# Mutating a minibinder against a bacterial THAP4-like heme-binding beta-barrel domain-containing protein

Target sequence: MKRAINLLALVLLLAAPPLTQAQQGLPATAAPKEAAQFDFLIGQWEVELSPKVNGLAAMIHGTPRLQGSWKAWRAFDGYGIDDELRVFDGSGNPVSLSHAQRIYDGKTQRWLINSLDVYRARFSAASAQWQNGEMRLNGTGSTNEGKPMLTRSRFYEITPERFRMQQDRSLDNGASWDEAVLTITAKRIAAKAPR

Starting binder: MRRRLSEAEIERLARLLLNNDEAAIRAFFDEFGLSDEDLDIVLEFQEETDAYYADLAERRRLAGEDDEEALRDEQRASFEKFLRIIFR

Predicted structure:
């Protein structure tokens, strides 16, 4: 019978320390320690973006300066990060909204990155490696006209409060590269308390 | 050397660029004796400007603006401004 005095004793026995999640619910594997290589991006960032405008159009249209908000957080059981980059022009028009999943693959010792361009409904993929204090990416994408392109990028000058990014582009499958078609300067902003 | 065009001739060429009438653009260049080098410059600017205004149109649409005629007028004015620099 399981009622009167046994209920009080049962409560005291159930006060034994609960088993930790690590003992009962976790998979047999743990995320590689290299998954911390993208930790510099975690948090919230105010960004300025400068697309390169070459040639004759710059004489008429000028060189745009874009503004944005970049936020990233630990995800995927510690294997990587999830992030969102939102960009506006100087008039306040939306320019882009992208979302990326970045995970570390211990077997290849590379990052695998999948990006969604929300407004253009387009997925793209990249791989990355951490080298000499920089994160270096190689990826694919498309122009606004839908032509395929290759990208290569690097996150550099990384500190707890700031970083920079440069993206280069190839429209001829890597035979030639247009360098610094986009540059980004990021400043960390304080995280708001969650509510 | 580069031939001067009148304001009316510039406005005519800008409309051809706006409408992307490549055969008429080439015929215009032949009619006024304009060089193949100038044609390459003008077509490069056309391509760059078409891309700029396609992107701007998308951004304005995302912001809830829907004035395609105003945007085409802006694009035509950009062609005219460029052509005045080249052929005035």

All structures and binding outcomes here are computed predictions, not experimental measurements.

## Mutant 1: S78N and F82M

On binder helix 4, S78 grazes target I60 and H61, while F82 rests against target L56 and I60. With both mutated, the model finds binding far less likely and cannot place the binder confidently. Losing the aromatic ring may loosen a hydrophobic cluster, though S78N could also contribute. The starting binder remains the working design.

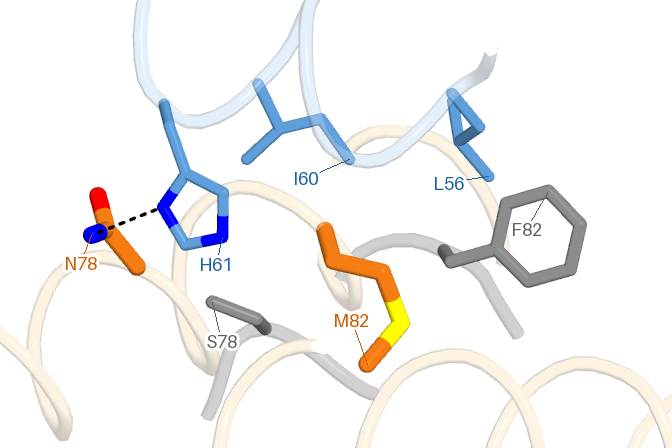
S78N and F82M near target L56, I60 and H61, with old side chains gray, new ones orange and target residues blue. Dashes in these pictures mark polar contacts in a single prediction; only those that persist from model to model count as bonds in the text.

## Mutant 2: D55E and F82Y

D55E lengthens the binder's salt-bridge partner for target R120, and F82Y adds a hydroxyl to the ring touching target L56 and I60. This mutant is far less likely to bind, by the model, and is dropped. No reliable pose emerges. Burying a hydroxyl could be costly, as could displacing the charge.

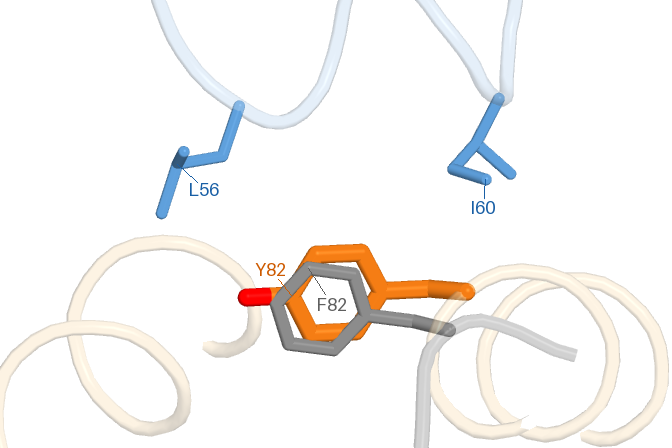
F82Y beside target L56 and I60.

## Mutant 3: Q75M

Binder Q75, on helix 4, has no lasting contact with the target. Methionine makes binding more likely in the model, and this becomes the working design. M75 has no steady partner on the target either, so contacts do not explain the gain.

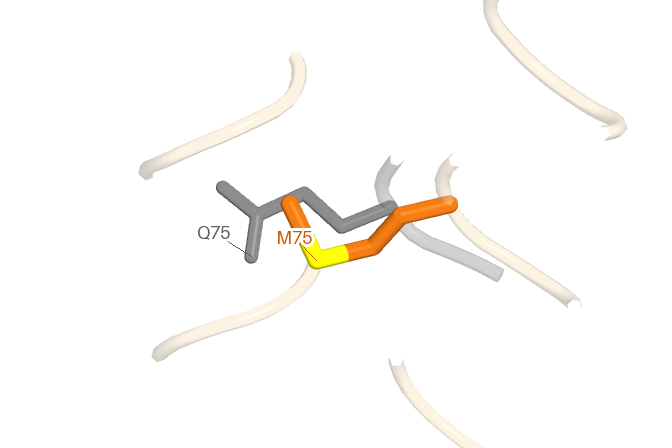
Q75M, with no target residue near enough to draw.

## Mutant 4: F45I

Binder F45 reaches from helix 3 to target L56, A57 and I60. With isoleucine there, predicted binding is far less likely, and F45 stays. The mutant has no dependable placement, suggesting that a smaller, beta-branched side chain cannot cover this nonpolar patch as the ring does.

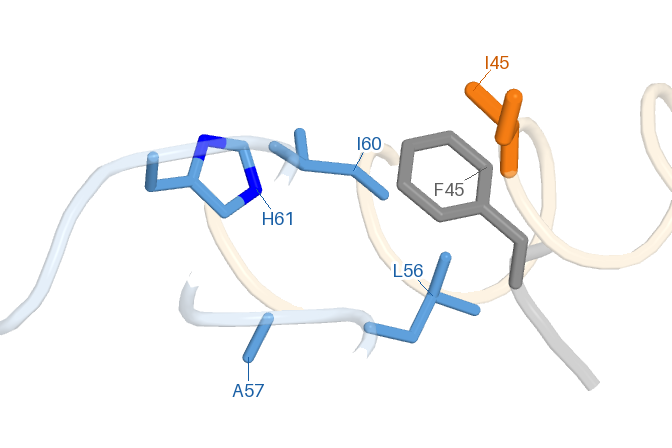
F45I with target L56, A57, I60 and H61.

## Mutant 5: E48Y and F82V

Binder E48 lies against target G55 and A57 and hydrogen-bonds to the backbone of L56 and A57. Binder F82 covers target L56 and I60. The model rates the mutant far less likely to bind, so it is set aside. Its docking is uncertain. Tyrosine probably cannot reproduce the carboxylate's hydrogen bonds, and valine may leave a gap.

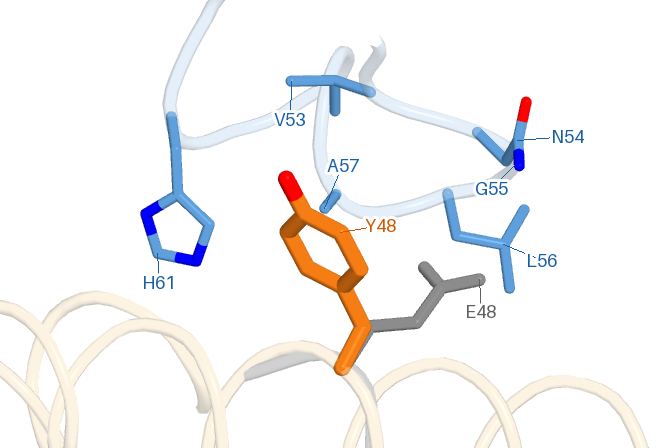
E48Y laid onto the earlier design's pose, near target G55, L56 and A57.

## Mutant 6: E48I and I85Y

Binder E48, which holds the target backbone, becomes nonpolar, while I85, which touches target M59, becomes aromatic. Binding is computed to be far less likely, and neither mutation is kept. No convincing complex forms. An isoleucine side chain cannot hydrogen-bond, and tyrosine may crowd M59; either could be responsible.

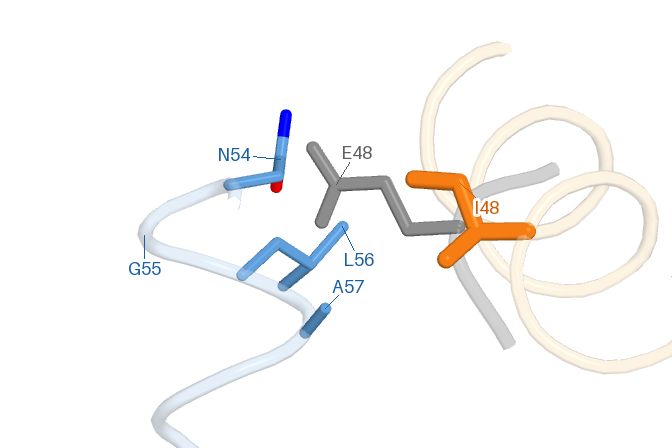
E48I beside target N54, G55, L56 and A57.

## Mutant 7: R60Y and K81E

Binder R60 only brushes target N93, and binder K81 leans on target I60. Mutating both leaves the binder far less likely to bind, by the model, so the working design stands. With no trustworthy pose, the cause is unclear, though losing two positive charges and adding a negative one may disturb the binder's own helices.

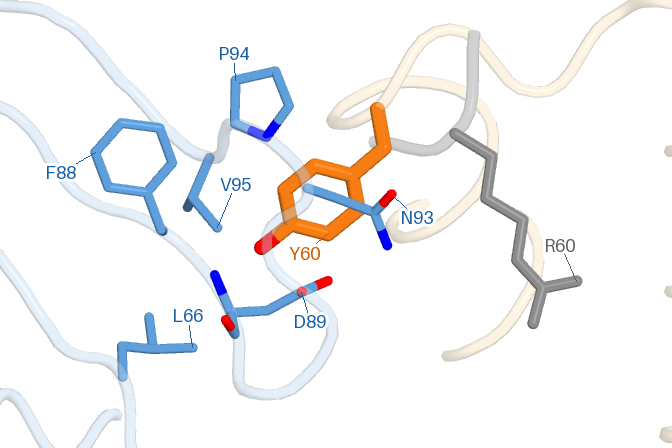
R60Y overlaid on the earlier design's pose, near target D89, N93, P94 and V95.

## Mutant 8: I41M and F45L

On binder helix 3, I41 skims target L56, a turn away from F45 and its contacts with target L56, A57 and I60. The model judges this pair less likely to bind, and it is discarded. M41 makes no steady contact, and L45 reaches L56 and I60 but misses A57. Binder E48 and F82 lose their packing against target A57 and L56 respectively, while binder K81 trades packing on target I60 for a hydrogen bond to its backbone. The cluster appears to loosen.

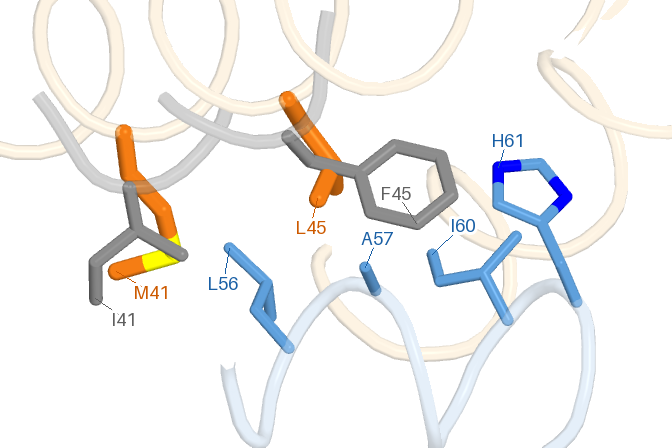
I41M and F45L with target L56, A57, I60 and H61.

## Mutant 9: F45L and F82H

Both binder phenylalanines that meet target L56 and I60 change together. Predicted binding becomes far less likely, and both are restored. Unlike the previous L45 mutant, this one cannot be docked with confidence, hinting that polar histidine adds to the damage.

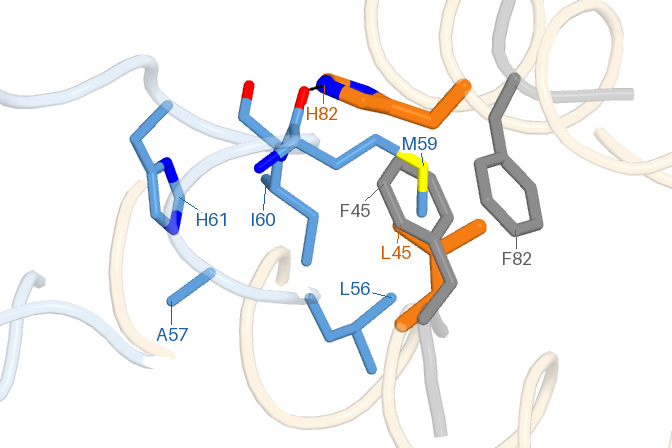
F45L and F82H around target L56, A57, M59, I60 and H61.

## Mutant 10: E11R and L62F

Binder E11, on helix 1, has no regular target contact; L62, on helix 3, touches target Y119. By the model, the mutant is more likely to bind, and both mutations carry forward. R11 stays out of the interface, while F62 spans target P94, Y119 and R120. A broad ring plausibly suits this ledge of proline, tyrosine and arginine, although its effect is not separated from that of E11R.

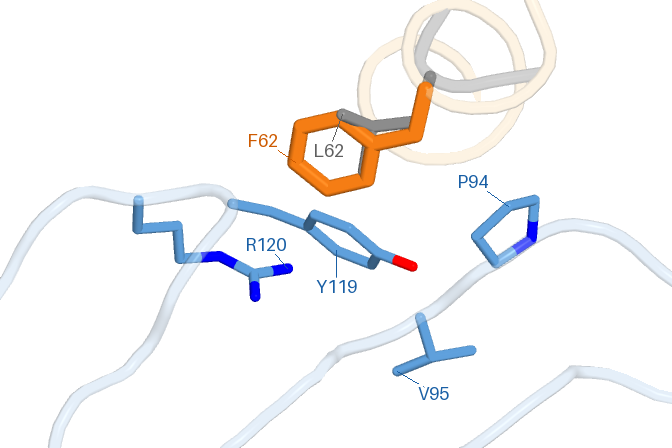
L62F with target P94, V95, Y119 and R120.

## Mutant 11: E44Q and T49N

On binder helix 3, E44 sits against target L56 and T49 hydrogen-bonds to target H61. The two amides make binding far more likely in the model and join the working design. Q44 and N49 keep the same partners, so no new contact explains the gain. Removing a charge beside leucine may help, as may better hydrogen-bond geometry at histidine.

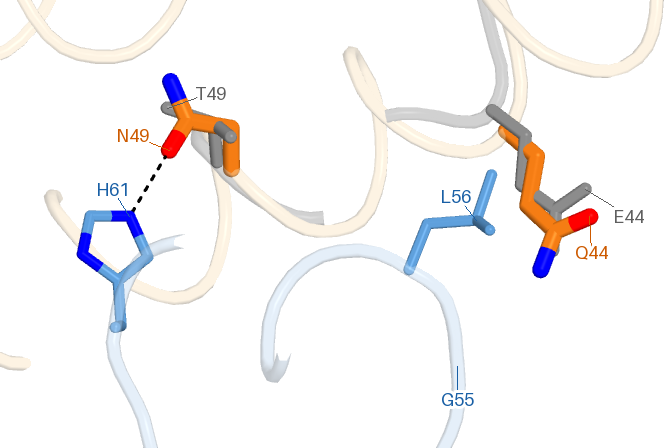
E44Q and T49N near target G55, L56 and H61.

## Mutant 12: R76K

Binder R76, on helix 4, makes no sustained target contact. The lysine mutant is about as likely to bind, by the model, and is not adopted. K76 keeps the charge and also stays off the target, which fits the neutral result.

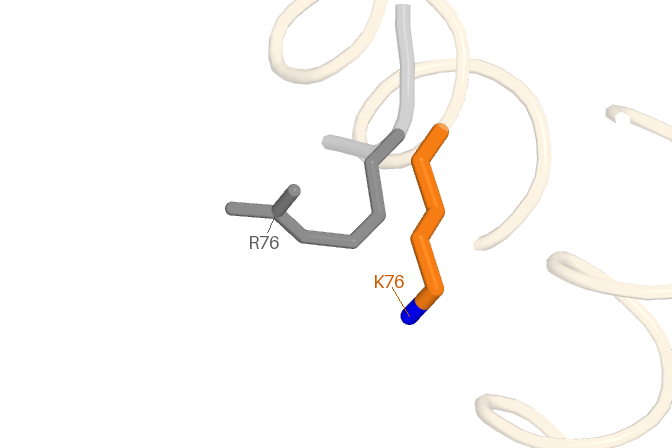
R76K, with no target residue within drawing range.

## Mutant 13: A63L and K81F

Binder A63 touches target P94, and binder K81 touches target I60. With bulkier hydrophobic residues at both sites, modelled binding is far less likely, and neither is retained. L63 meets target N93 and P94, F81 still meets I60, and binder E58 gains packing against target R120. Binder F62, however, loses P94. Leucine may displace that ring, but K81F could share the blame.

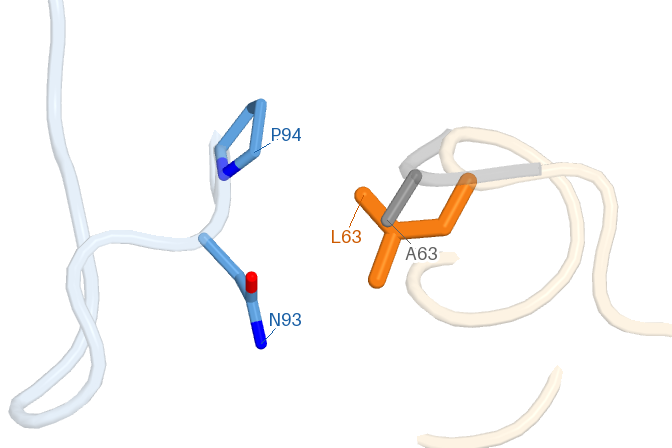
A63L beside target N93 and P94.

## Mutant 14: F62D

Aspartate replaces the binder ring lying across target P94, Y119 and R120. The model makes this mutant far less likely to bind, so F62 remains. The pose shifts, and D62 only grazes R120. Binder E58 and R59 lose their salt bridges to target R120 and D89, although E58 finds a hydrogen bond to target N144 and binder E48 settles against target L56. Nonpolar coverage seems to matter more here than a charge complementary to arginine.

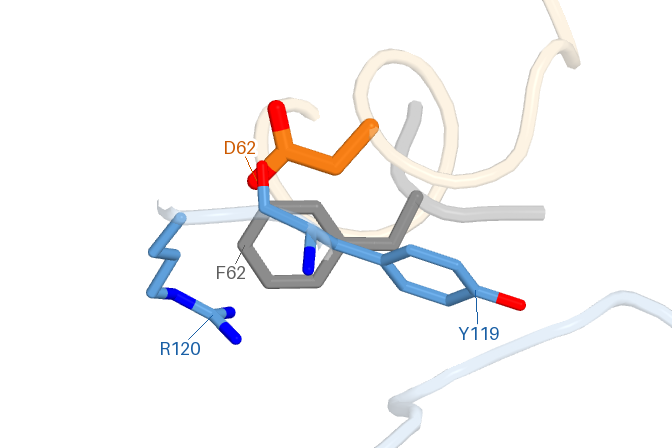
F62D near target Y119 and R120, with the old binder laid onto the new pose.

## Mutant 15: Y52G and F62Y

Y52G removes a binder ring resting on target H61, and F62Y adds a hydroxyl near target P94, Y119 and R120. Binding is predicted to be far less likely, and the pair is rejected. Y62 touches Y119 and hydrogen-bonds to its backbone but loses P94 and R120. Binder positions 49, 52 and 53 all lose their hold on H61, and binder E58 loses its salt bridge. New contacts from binder L56, R59 and R60 to target N93 or P94 apparently fail to compensate. Glycine may also weaken the helix, but neither mutation is tested alone.

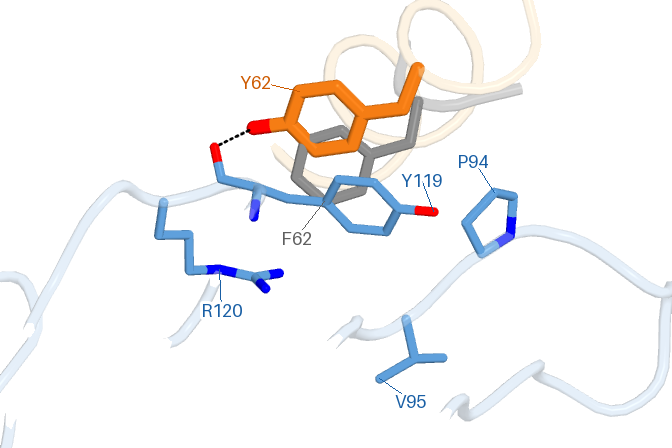
F62Y with target P94, V95, Y119 and R120.

## Mutant 16: F45L

Binder F45, still touching target L56, A57 and I60, now becomes leucine with no accompanying mutation. It is less likely to bind, by the model, and the working design is unchanged. L45 retains only L56, which binder E48 now also packs against. As with isoleucine, hydrophobicity seems insufficient without the ring's reach.

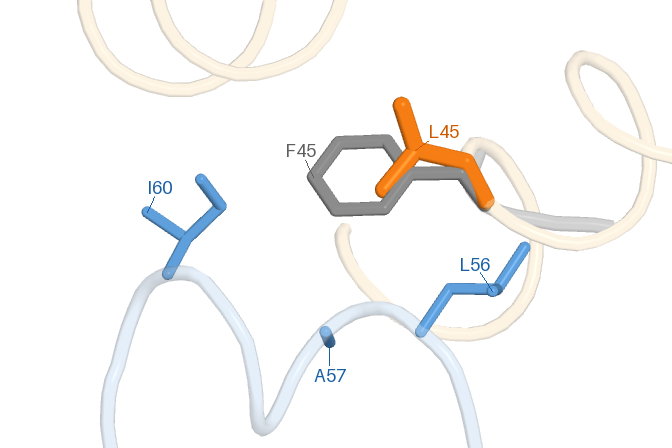
F45L beside target L56, A57 and I60.

## The resulting design

Mutant 11 is the best overall. It carries E11R, E44Q, T49N, L62F and Q75M, has a confidently predicted interface, and is far more likely to bind than the start, by the model.

Final sequence: MRRRLSEAEIRRLARLLLNNDEAAIRAFFDEFGLSDEDLDIVLQFQEENDAYYADLAERRRFAGEDDEEALRDEMRASFEKFLRIIFR

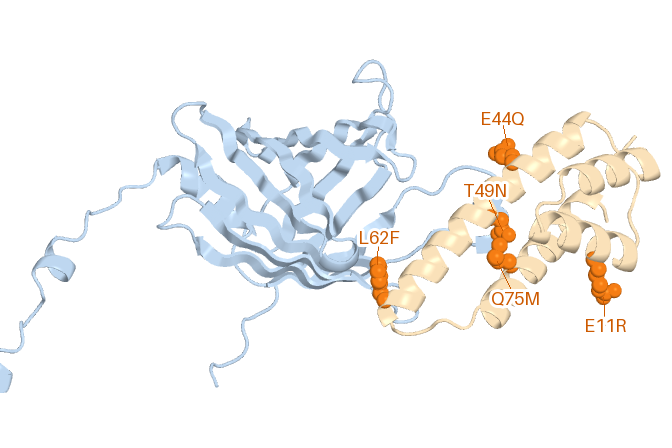
The final complex, with the target pale blue, the binder pale orange and side chains that differ from the start as orange spheres.

## What the predictions favor

The predictions favor hydrophobic cover over target L56, A57, M59 and I60, supplied by binder F45 and F82 with I41 and I85 alongside. Phenylalanine beats both aliphatic replacements at 45. Every F82 replacement also fares badly, though always with a second mutation.

Around this patch, the favored binder has a neutral Q44 against target L56, E48 bonding to the target backbone, and K81 against target I60. Binder N49 hydrogen-bonds to target H61, which the binder's Y52 and Y53 rings also contact. Farther along helix 3, F62 covers target P94, Y119 and R120 beside a small A63, while binder E58 and R59 form salt bridges with target R120 and D89.

The clearest things to avoid are smaller aliphatic side chains at binder position 45 and aspartate at 62. Paired mutations also caution against replacing binder E48 or K81, stripping the ring from 52, or adding bulk at 63.